Substitutions in a minibinder against an Acinetobacter restriction endonuclease

The target was a restriction endonuclease from Acinetobacter, or possibly one domain of it.

Target sequence: MHMPNGYQISMLFQNFIRTNHDIIQANESEFDFLDRCAWPKAQHMRSLLEQCLNNYPVIEQPEIIARLKSGDPRQFTSTTFELLLHQYLINQNFTLSPHPELANDSAKRPDFLVTCPDGNQFYLEAICTSESDGKNDSTG

Starting binder: MEITKLKDGLPLIRITIEEFDELLERFLNSKEDSSKHLKEFMAAYRELFPDGPFKDITKKYFK

Modelled complex:
């Protein structure tokens, strides 16, 4: 196949001529807004997200797509952050393995196991600012 | 940025979106190959401080 369709094959966003320049609406998810918005900055954001997703581990791509399309603003924000963090680190020649298994599965799973270019490893967790932890208890 | 150690001995680094946003802006504003500078920094850090805490270096350069 000789066509440069790699960047034209959209896994996330629709391919159509956009004419809607409205700002985000009150009942509109971030994904839906980004998908229909005709602003040049929205096109840039769509292209970046497509690139990041295309470079994300193939096995994990369906889950990433589902989270972005869920309509949940927290899932959109956290998933976007994970994609960007992954892309940034692979640009630095790090290798990232999503959702590593820990010796004690009862602990929170980090987002990535990162392998540095020199072979050293660490776990990485992307934290979205959601709230102060306050004085919480199990009843929440 | 927060750094802890898990039971298998590997560090866990927790990075916030604000910290990453600052890092990304510095990367995008550099006209030089900032990925080369970051790699050289991380390599030097590991040689000088192989047992050092990641959070001190990360806070200094990713904020």
């Amino acid at each position: 196949m000789h066509m440069p369709n790699g960047y034209q094959i959209s896994m996330l966003f629709q391919n159509f001529i956009r004419t809607n320049h409205d700002i985000i609406q009150a009942n509109e998810s971030e994904f839906d807004f980004l998908d229909r918005c005709a602003w040049p900055k929205a096109q840039h954001m769509r292209s970046l997200l497509e690139q990041c997703l295309n470079n994300y581990p193939v096995i994990e791509q369906p889950e990433i797509i589902a989270r972005l399309k869920s309509g949940d603003p927290r899932q959109f924000t956290s998933t976007t952050f994970e994609l960007l963090l992954h892309q940034y680190l692979i640009n630095q020649n790090f290798t990232l393995s999503p959702h590593p298994e820990l010796a004690n599965d009862s602990a929170k799973r980090p987002d990535f196991l990162v392998t540095c270019p020199d072979g050293n490893q660490f776990y990485l967790e992307a934290i979205c600012t959601s709230e102060s932890d306050g004085k919480n208890d199990s009843t929440g | 940025m927060e750094i802890t150690k898990l039971k298998d001995g590997l560090p866990l680094i927790r990075i916030t979106i604000e910290e990453f946003d600052e890092l990304l802006e510095r990367f995008l504003n550099s006209k030089e190959d900032s990925s080369k500078h970051l790699k050289e920094f991380m390599a030097a850090y590991r040689e000088l401080f192989p047992d050092g805490p990641f959070k001190d270096i990360t806070k200094k350069y990713f904020k």

All structures and binding effects described here were predicted by computation, and none was measured in a laboratory.

1. The first round made the substitution H37R in the binder's second helix, where H37 had no steady contact with the target. The variant's predicted grip on the target tightened, and it became the working design. R37 made a backbone hydrogen bond with target H44, while binder E40 and A44 gained contacts with target H44 and M45, respectively. Arginine may have helped seat this part of the helix.

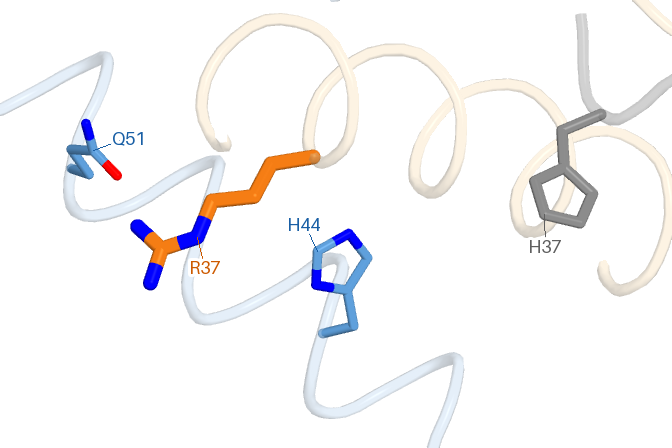
H37R near target H44 and Q51, with the old binder laid onto the new pose, the old side chain in gray, the new one in orange and target residues in blue. Dashes in these pictures mark polar contacts in a single prediction; the description keeps to bonds found in a majority of the models.

2. E47H replaced a second-helix glutamate that formed a salt bridge with target K41. The variant was expected to bind about as tightly as the working design, which stayed unchanged. H47 lay against target W39 and K41, so contact with the tryptophan may have offset the lost charge pair.

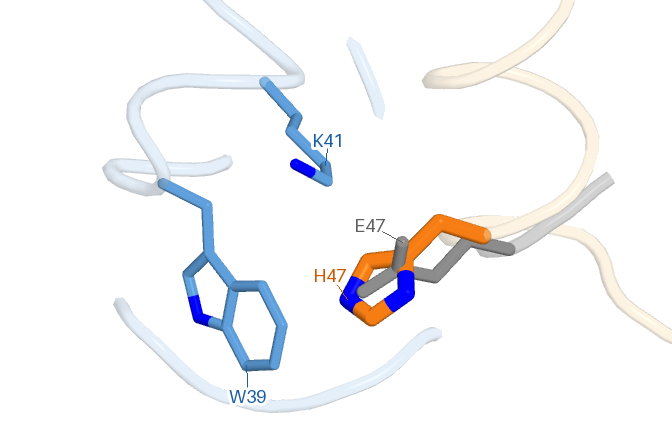
E47H beside target W39 and K41.

3. I15Q+F20I altered the binder's second strand and first helix. I15 had touched target L124 and made backbone hydrogen bonds with target E125 and I127, while F20 had rested among target F81, L84, L85 and Y88. The pair badly hurt predicted binding and was dropped. The variant could not be placed reliably on the target. A polar amide and a smaller side chain probably suited this hydrophobic surface poorly, though their effects were not separated.

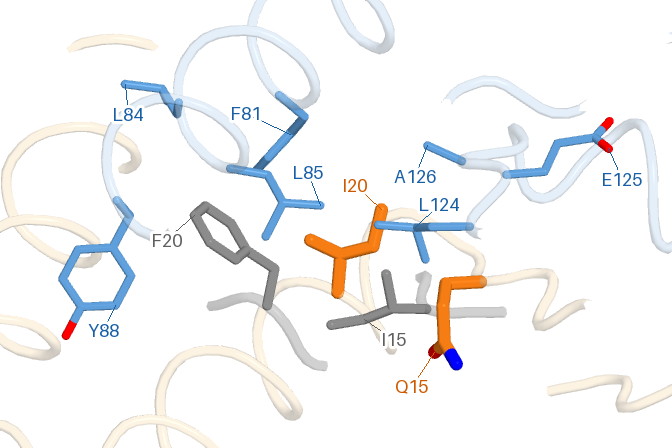
I15Q+F20I with target F81, L84, L85, Y88 and L124.

4. Next came L23I+S34L+L38I, spread across both helices. L23 had touched target Y88, S34 target N91, and L38 target L84 and Y88. Binding rose, per the model, and all three were carried forward. The isoleucines kept the same partners, while L34 reached target Q87 as well as N91. Leucine's larger surface plausibly covered more of that target helix, but no single substitution could be credited.

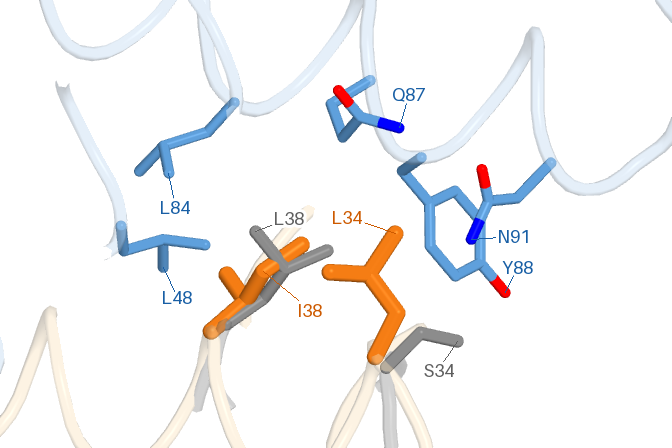
L38I and S34L among target L48, L84, Q87, Y88 and N91.

5. Y45M removed a second-helix tyrosine that lay against target M45 and F76 and hydrogen-bonded to target T77. Computed affinity was neither clearly raised nor lowered, and the substitution was not kept. The binder's methionine retained both nonpolar contacts without the hydrogen bond, suggesting that this bond contributed little.

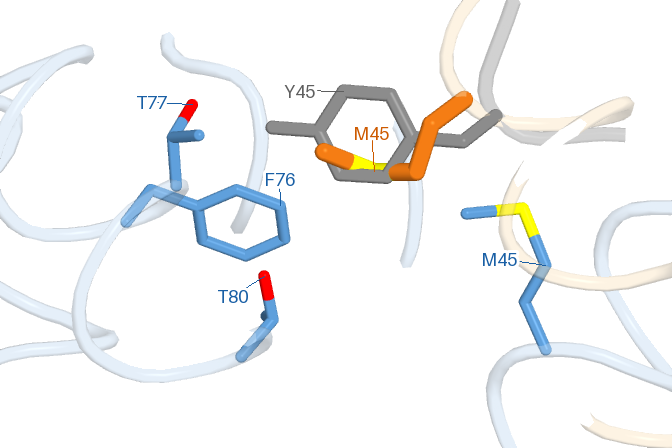
Binder Y45M with target M45, F76, T77 and T80.

6. I38R+L48K put two positive charges into the second helix. I38 had contacted target L84 and Y88, and binder L48 had contacted target F33, W39 and A42. The modelled grip loosened greatly, and the pair was set aside. No dependable bound arrangement emerged. Burying a charge against either hydrophobic patch was likely costly, and either substitution or both could have been responsible.

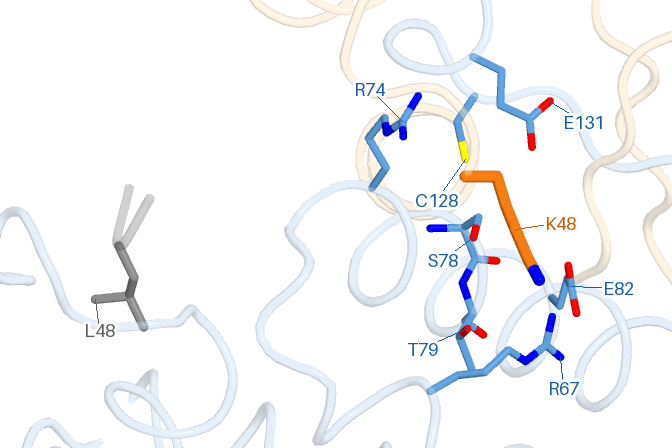
Binder L48K, with the variant laid onto the earlier design's pose, shown with target R67, R74, S78, T79, E82, C128 and E131.

7. S35A changed a second-helix serine that only grazed target Y88. The variant was expected to bind about as tightly as the working design and was not adopted. A35 remained at the fringe of the interface, where the hydroxyl apparently mattered little. Binder L34 gained a contact with target Y88 without evident benefit.

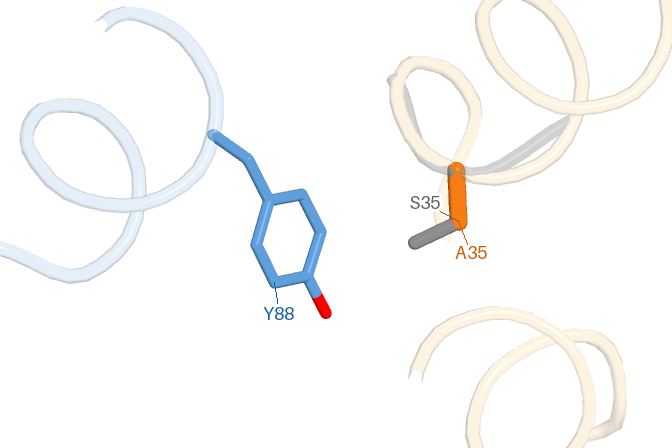
S35A beside target Y88.

8. E18V+Y45Q combined a first-helix position that had no steady target contact with the tyrosine that met target M45, F76 and T77. The pair helped predicted binding and entered the working design. V18 also lacked a steady partner. Q45 kept target M45, lost F76 and hydrogen-bonded to target T80 instead of T77. The gain could have come from that new bond or from an indirect effect of replacing the glutamate.

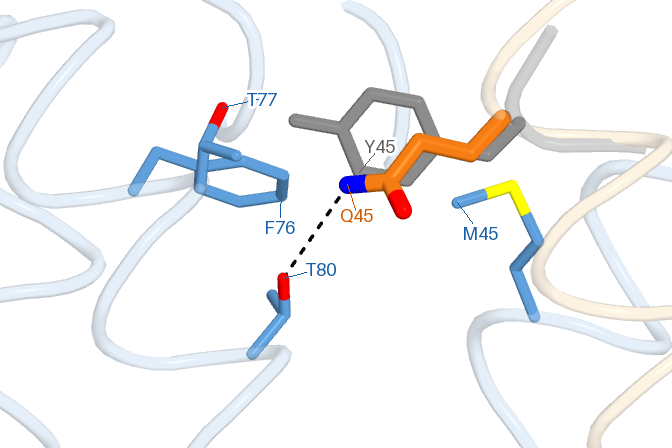
Binder Y45Q with target M45, F76, T77 and T80.

9. This round tried F20Q+I38M. Both original residues had touched target L84 and Y88, and F20 also reached target F81 and L85. Binding dropped steeply, per the model, and the working design stood. The variant's placement was too uncertain to assign contacts. As in round 3, a large loss accompanied the removal of F20, suggesting that this patch favored a large hydrophobic ring, although F20 was never changed alone.

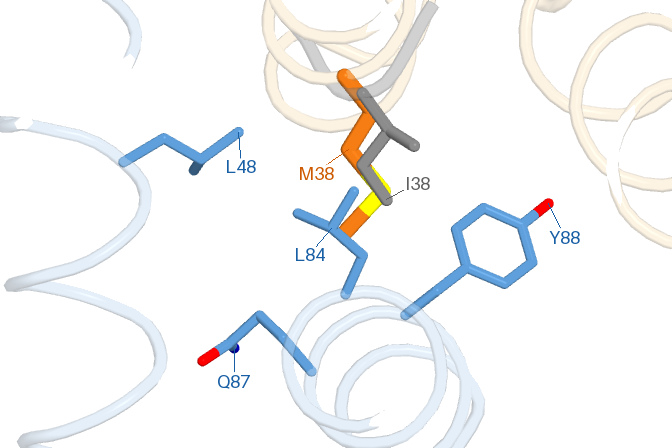
I38M with target L48, L84, Q87 and Y88.

10. I13V+P53Y changed the second strand and a loop. I13 had lain against target F122 and L124, with backbone hydrogen bonds to target Y123 and E125, and P53 had touched target P73, R74 and T77. Predicted affinity was essentially unchanged, and neither substitution was kept. V13 preserved the strand contacts, as suited another beta-branched residue. Y53 touched target T77 and C128, and binder Q45 lost its bond to target T80, so gains and losses may have balanced.

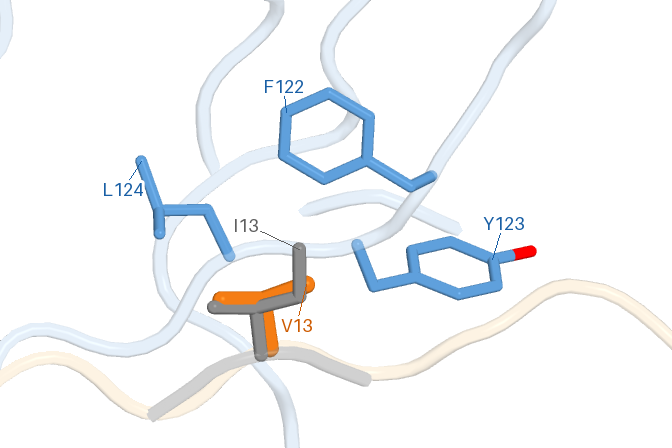
I13V against target F122, Y123 and L124.

11. F41Y+F54Y added a hydroxyl to each of two binder rings. F41, in the second helix, had sat among target M45, L48, L49, T80 and L84, while F54, in a loop, had touched target T77. The predicted grip tightened, and both joined the working design. Y41 kept all those partners except T80, and Y54 only brushed target T77, T80, F81 and L84. Binder I15 gained target L85, but other contacts disappeared, including the bond from binder Q45 to target T80. The contacts did not clearly explain the improvement.

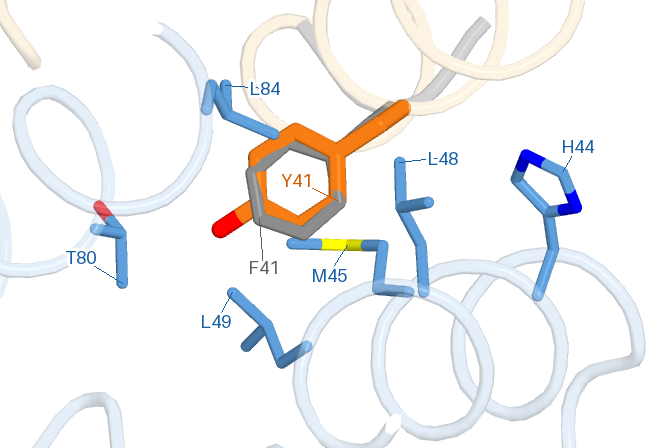
Binder F41Y among target H44, M45, L48, L49, T80 and L84.

12. I13V+V18N shortened the strand residue lying on target F122 and L124 and replaced a valine with no steady target contact. The variant was expected to bind more weakly than the working design and was discarded. V13 retained the strand contacts, and N18 found no steady partner. Since I13V had been tolerated in round 10, V18N was the likelier cause, for reasons the contacts did not reveal.

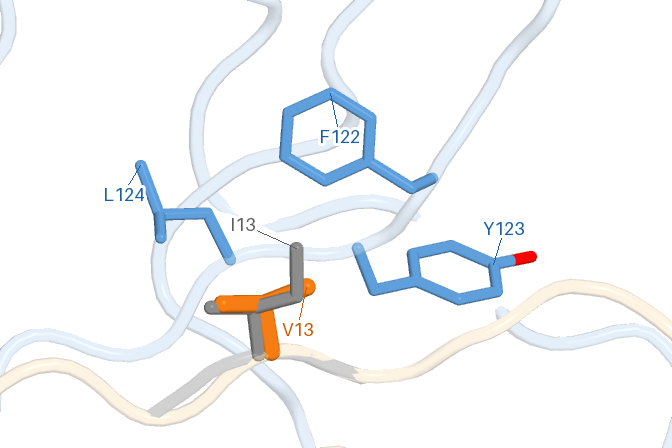
I13V with target F122, Y123 and L124.

13. Q45M replaced a binder glutamine whose only remaining partner was target M45. It made no appreciable difference to predicted binding, so Q45 stayed. The new methionine touched both target M45 and F76. Elsewhere, binder E32 gained a hydrogen bond to target Q92, while binder F20 and L48 lost target L84 and A42, respectively. Together with round 5, this suggested a tolerant position.

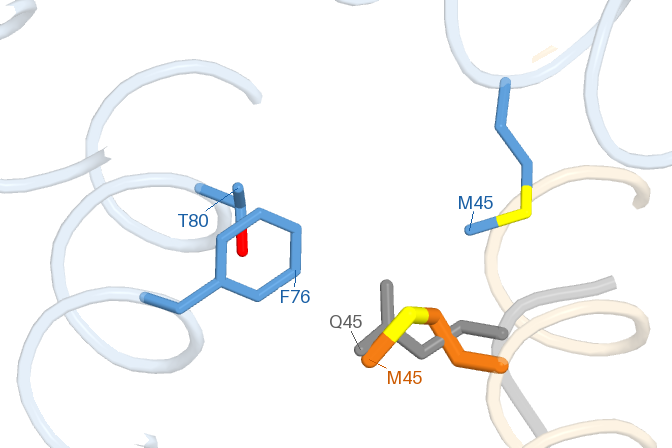
Binder Q45M near target M45, F76 and T80.

14. L12I+V18E came next. L12, on the second strand, had touched target Y123 and L124, whereas V18 had no steady partner. Modelled binding dropped, and the pair was not retained. I12 lost target L124, binder D8 no longer rested against target Y123, and E18 only skimmed target T129. Altered branching may have disturbed the strand's fit, but rounds 8 and 12 were also consistent with a preference for valine at binder position 18.

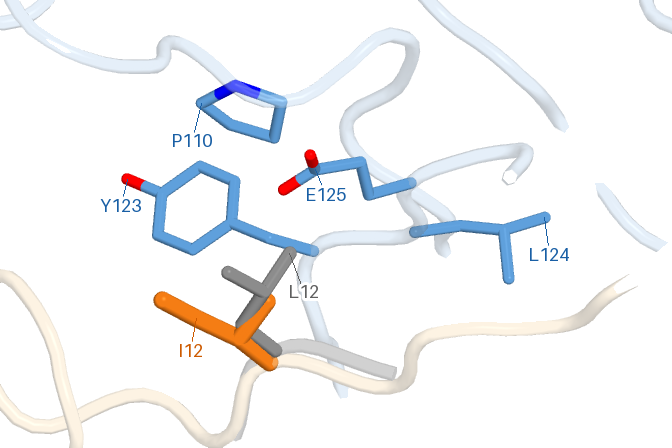
L12I with target P110, Y123, L124 and E125.

15. T16S+L34K changed a strand threonine that touched target I127 and the helix leucine that covered target Q87 and N91. Computed affinity was greatly lowered, and the working design was kept. S16 only grazed target F81 and I127, and K34 held N91 but lost Q87. Binder R14 also came near the like charge of target K108. Thinner packing and that repulsion may have outweighed the new contacts of binder R37 with target S47 and L48.

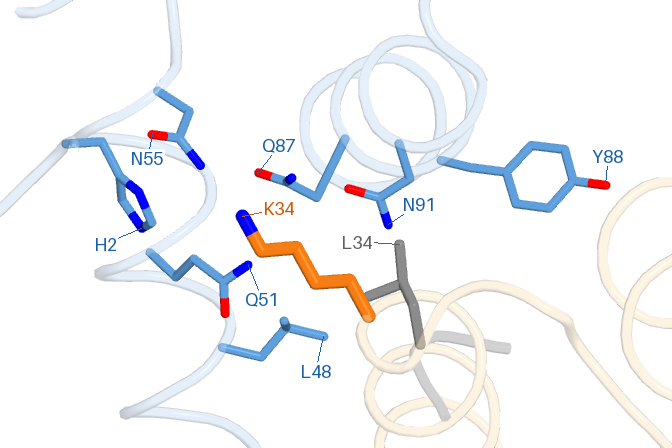
L34K with target residues including Q51, N55, Q87, Y88 and N91.

16. I13V+L48A trimmed two binder side chains, the first lying on target F122 and L124 and the second on target F33, W39 and A42. The variant was expected to bind about as tightly as the working design and was not carried forward. V13 again kept its contacts, A48 still touched target F33 and W39, and binder F49 gained target F76. A small nonpolar residue thus seemed sufficient at binder position 48.

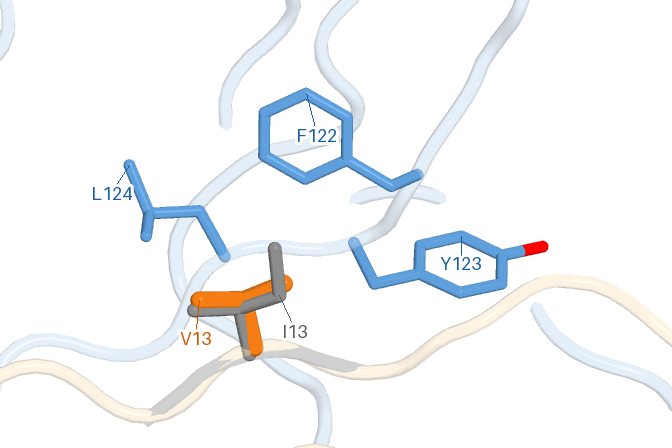
I13V alongside target F122, Y123 and L124.

17. E2D+K31N changed a first-strand glutamate with no steady target contact and a loop lysine that leaned on target Q92. The pair left predicted binding about the same and was not adopted. D2 likewise had no steady partner, while N31 hydrogen-bonded to target Q92, apparently an even trade at the edge of the interface.

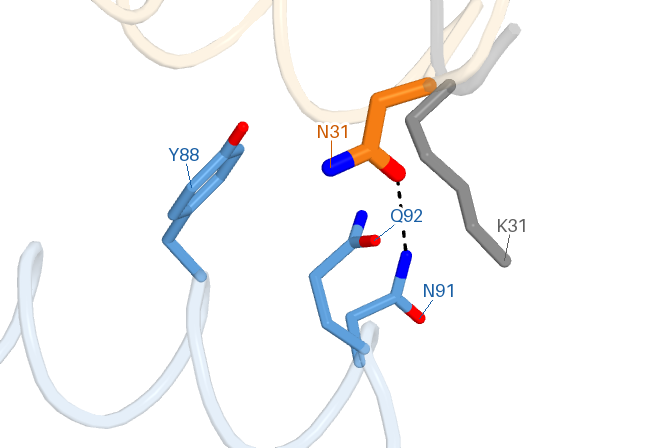
K31N near target Y88, N91 and Q92.

The best design overall was the one reached in round 11, carrying E18V+L23I+S34L+H37R+L38I+F41Y+Y45Q+F54Y. Its predicted binding was far better than that of the starting binder, and its interface was modelled with confidence.

Final binder: MEITKLKDGLPLIRITIVEFDEILERFLNSKEDLSKRIKEYMAAQRELFPDGPYKDITKKYFK

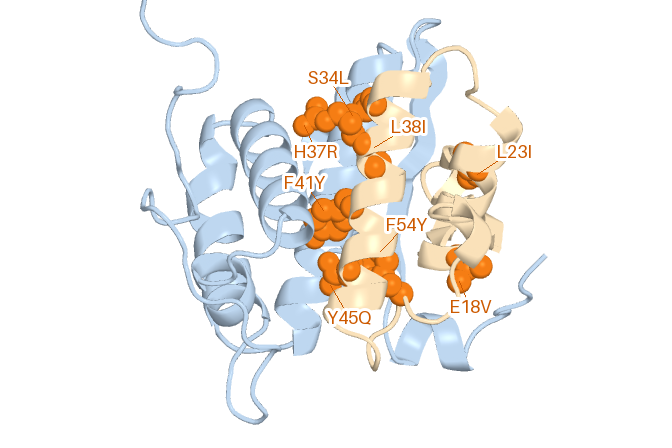
The whole final complex, with the target in pale blue, the binder in pale orange and the side chains that differ from the start as orange spheres.

The predictions favored a binder strand paired edge to edge with the target's, through backbone hydrogen bonds from binder P11, I13 and I15 to target Y123, E125 and I127. Hydrophobic side chains at binder positions 12, 13 and 15 covered target F122 to L124, with valine tolerated at 13. Binder R14 paired with target E125, and T16 rested on target I127.

On the helices, the predictions favored phenylalanine at binder position 20 and a branched nonpolar residue at 38 against the patch around target L84 and Y88. They also favored leucine at 34 over target Q87 and N91, an aromatic ring at 41 among target M45, L48 and L49, and a nonpolar residue at 48 against target F33 and W39. Arginine at 37, which met target H44 and Q51 in the final design, was the only gain traced to a single substitution. Valine at 18 appeared useful despite lacking a steady contact, whereas binder positions 2, 31, 35, 45, 47 and 53 tolerated the alternatives tried.

The predictions argued against replacing F20, putting polar or charged residues at binder positions 15, 18, 34, 38 or 48, and thinning the strand contacts at 12 or 16. Each of those cautions rested on paired substitutions, so the cost at any one position remained an inference.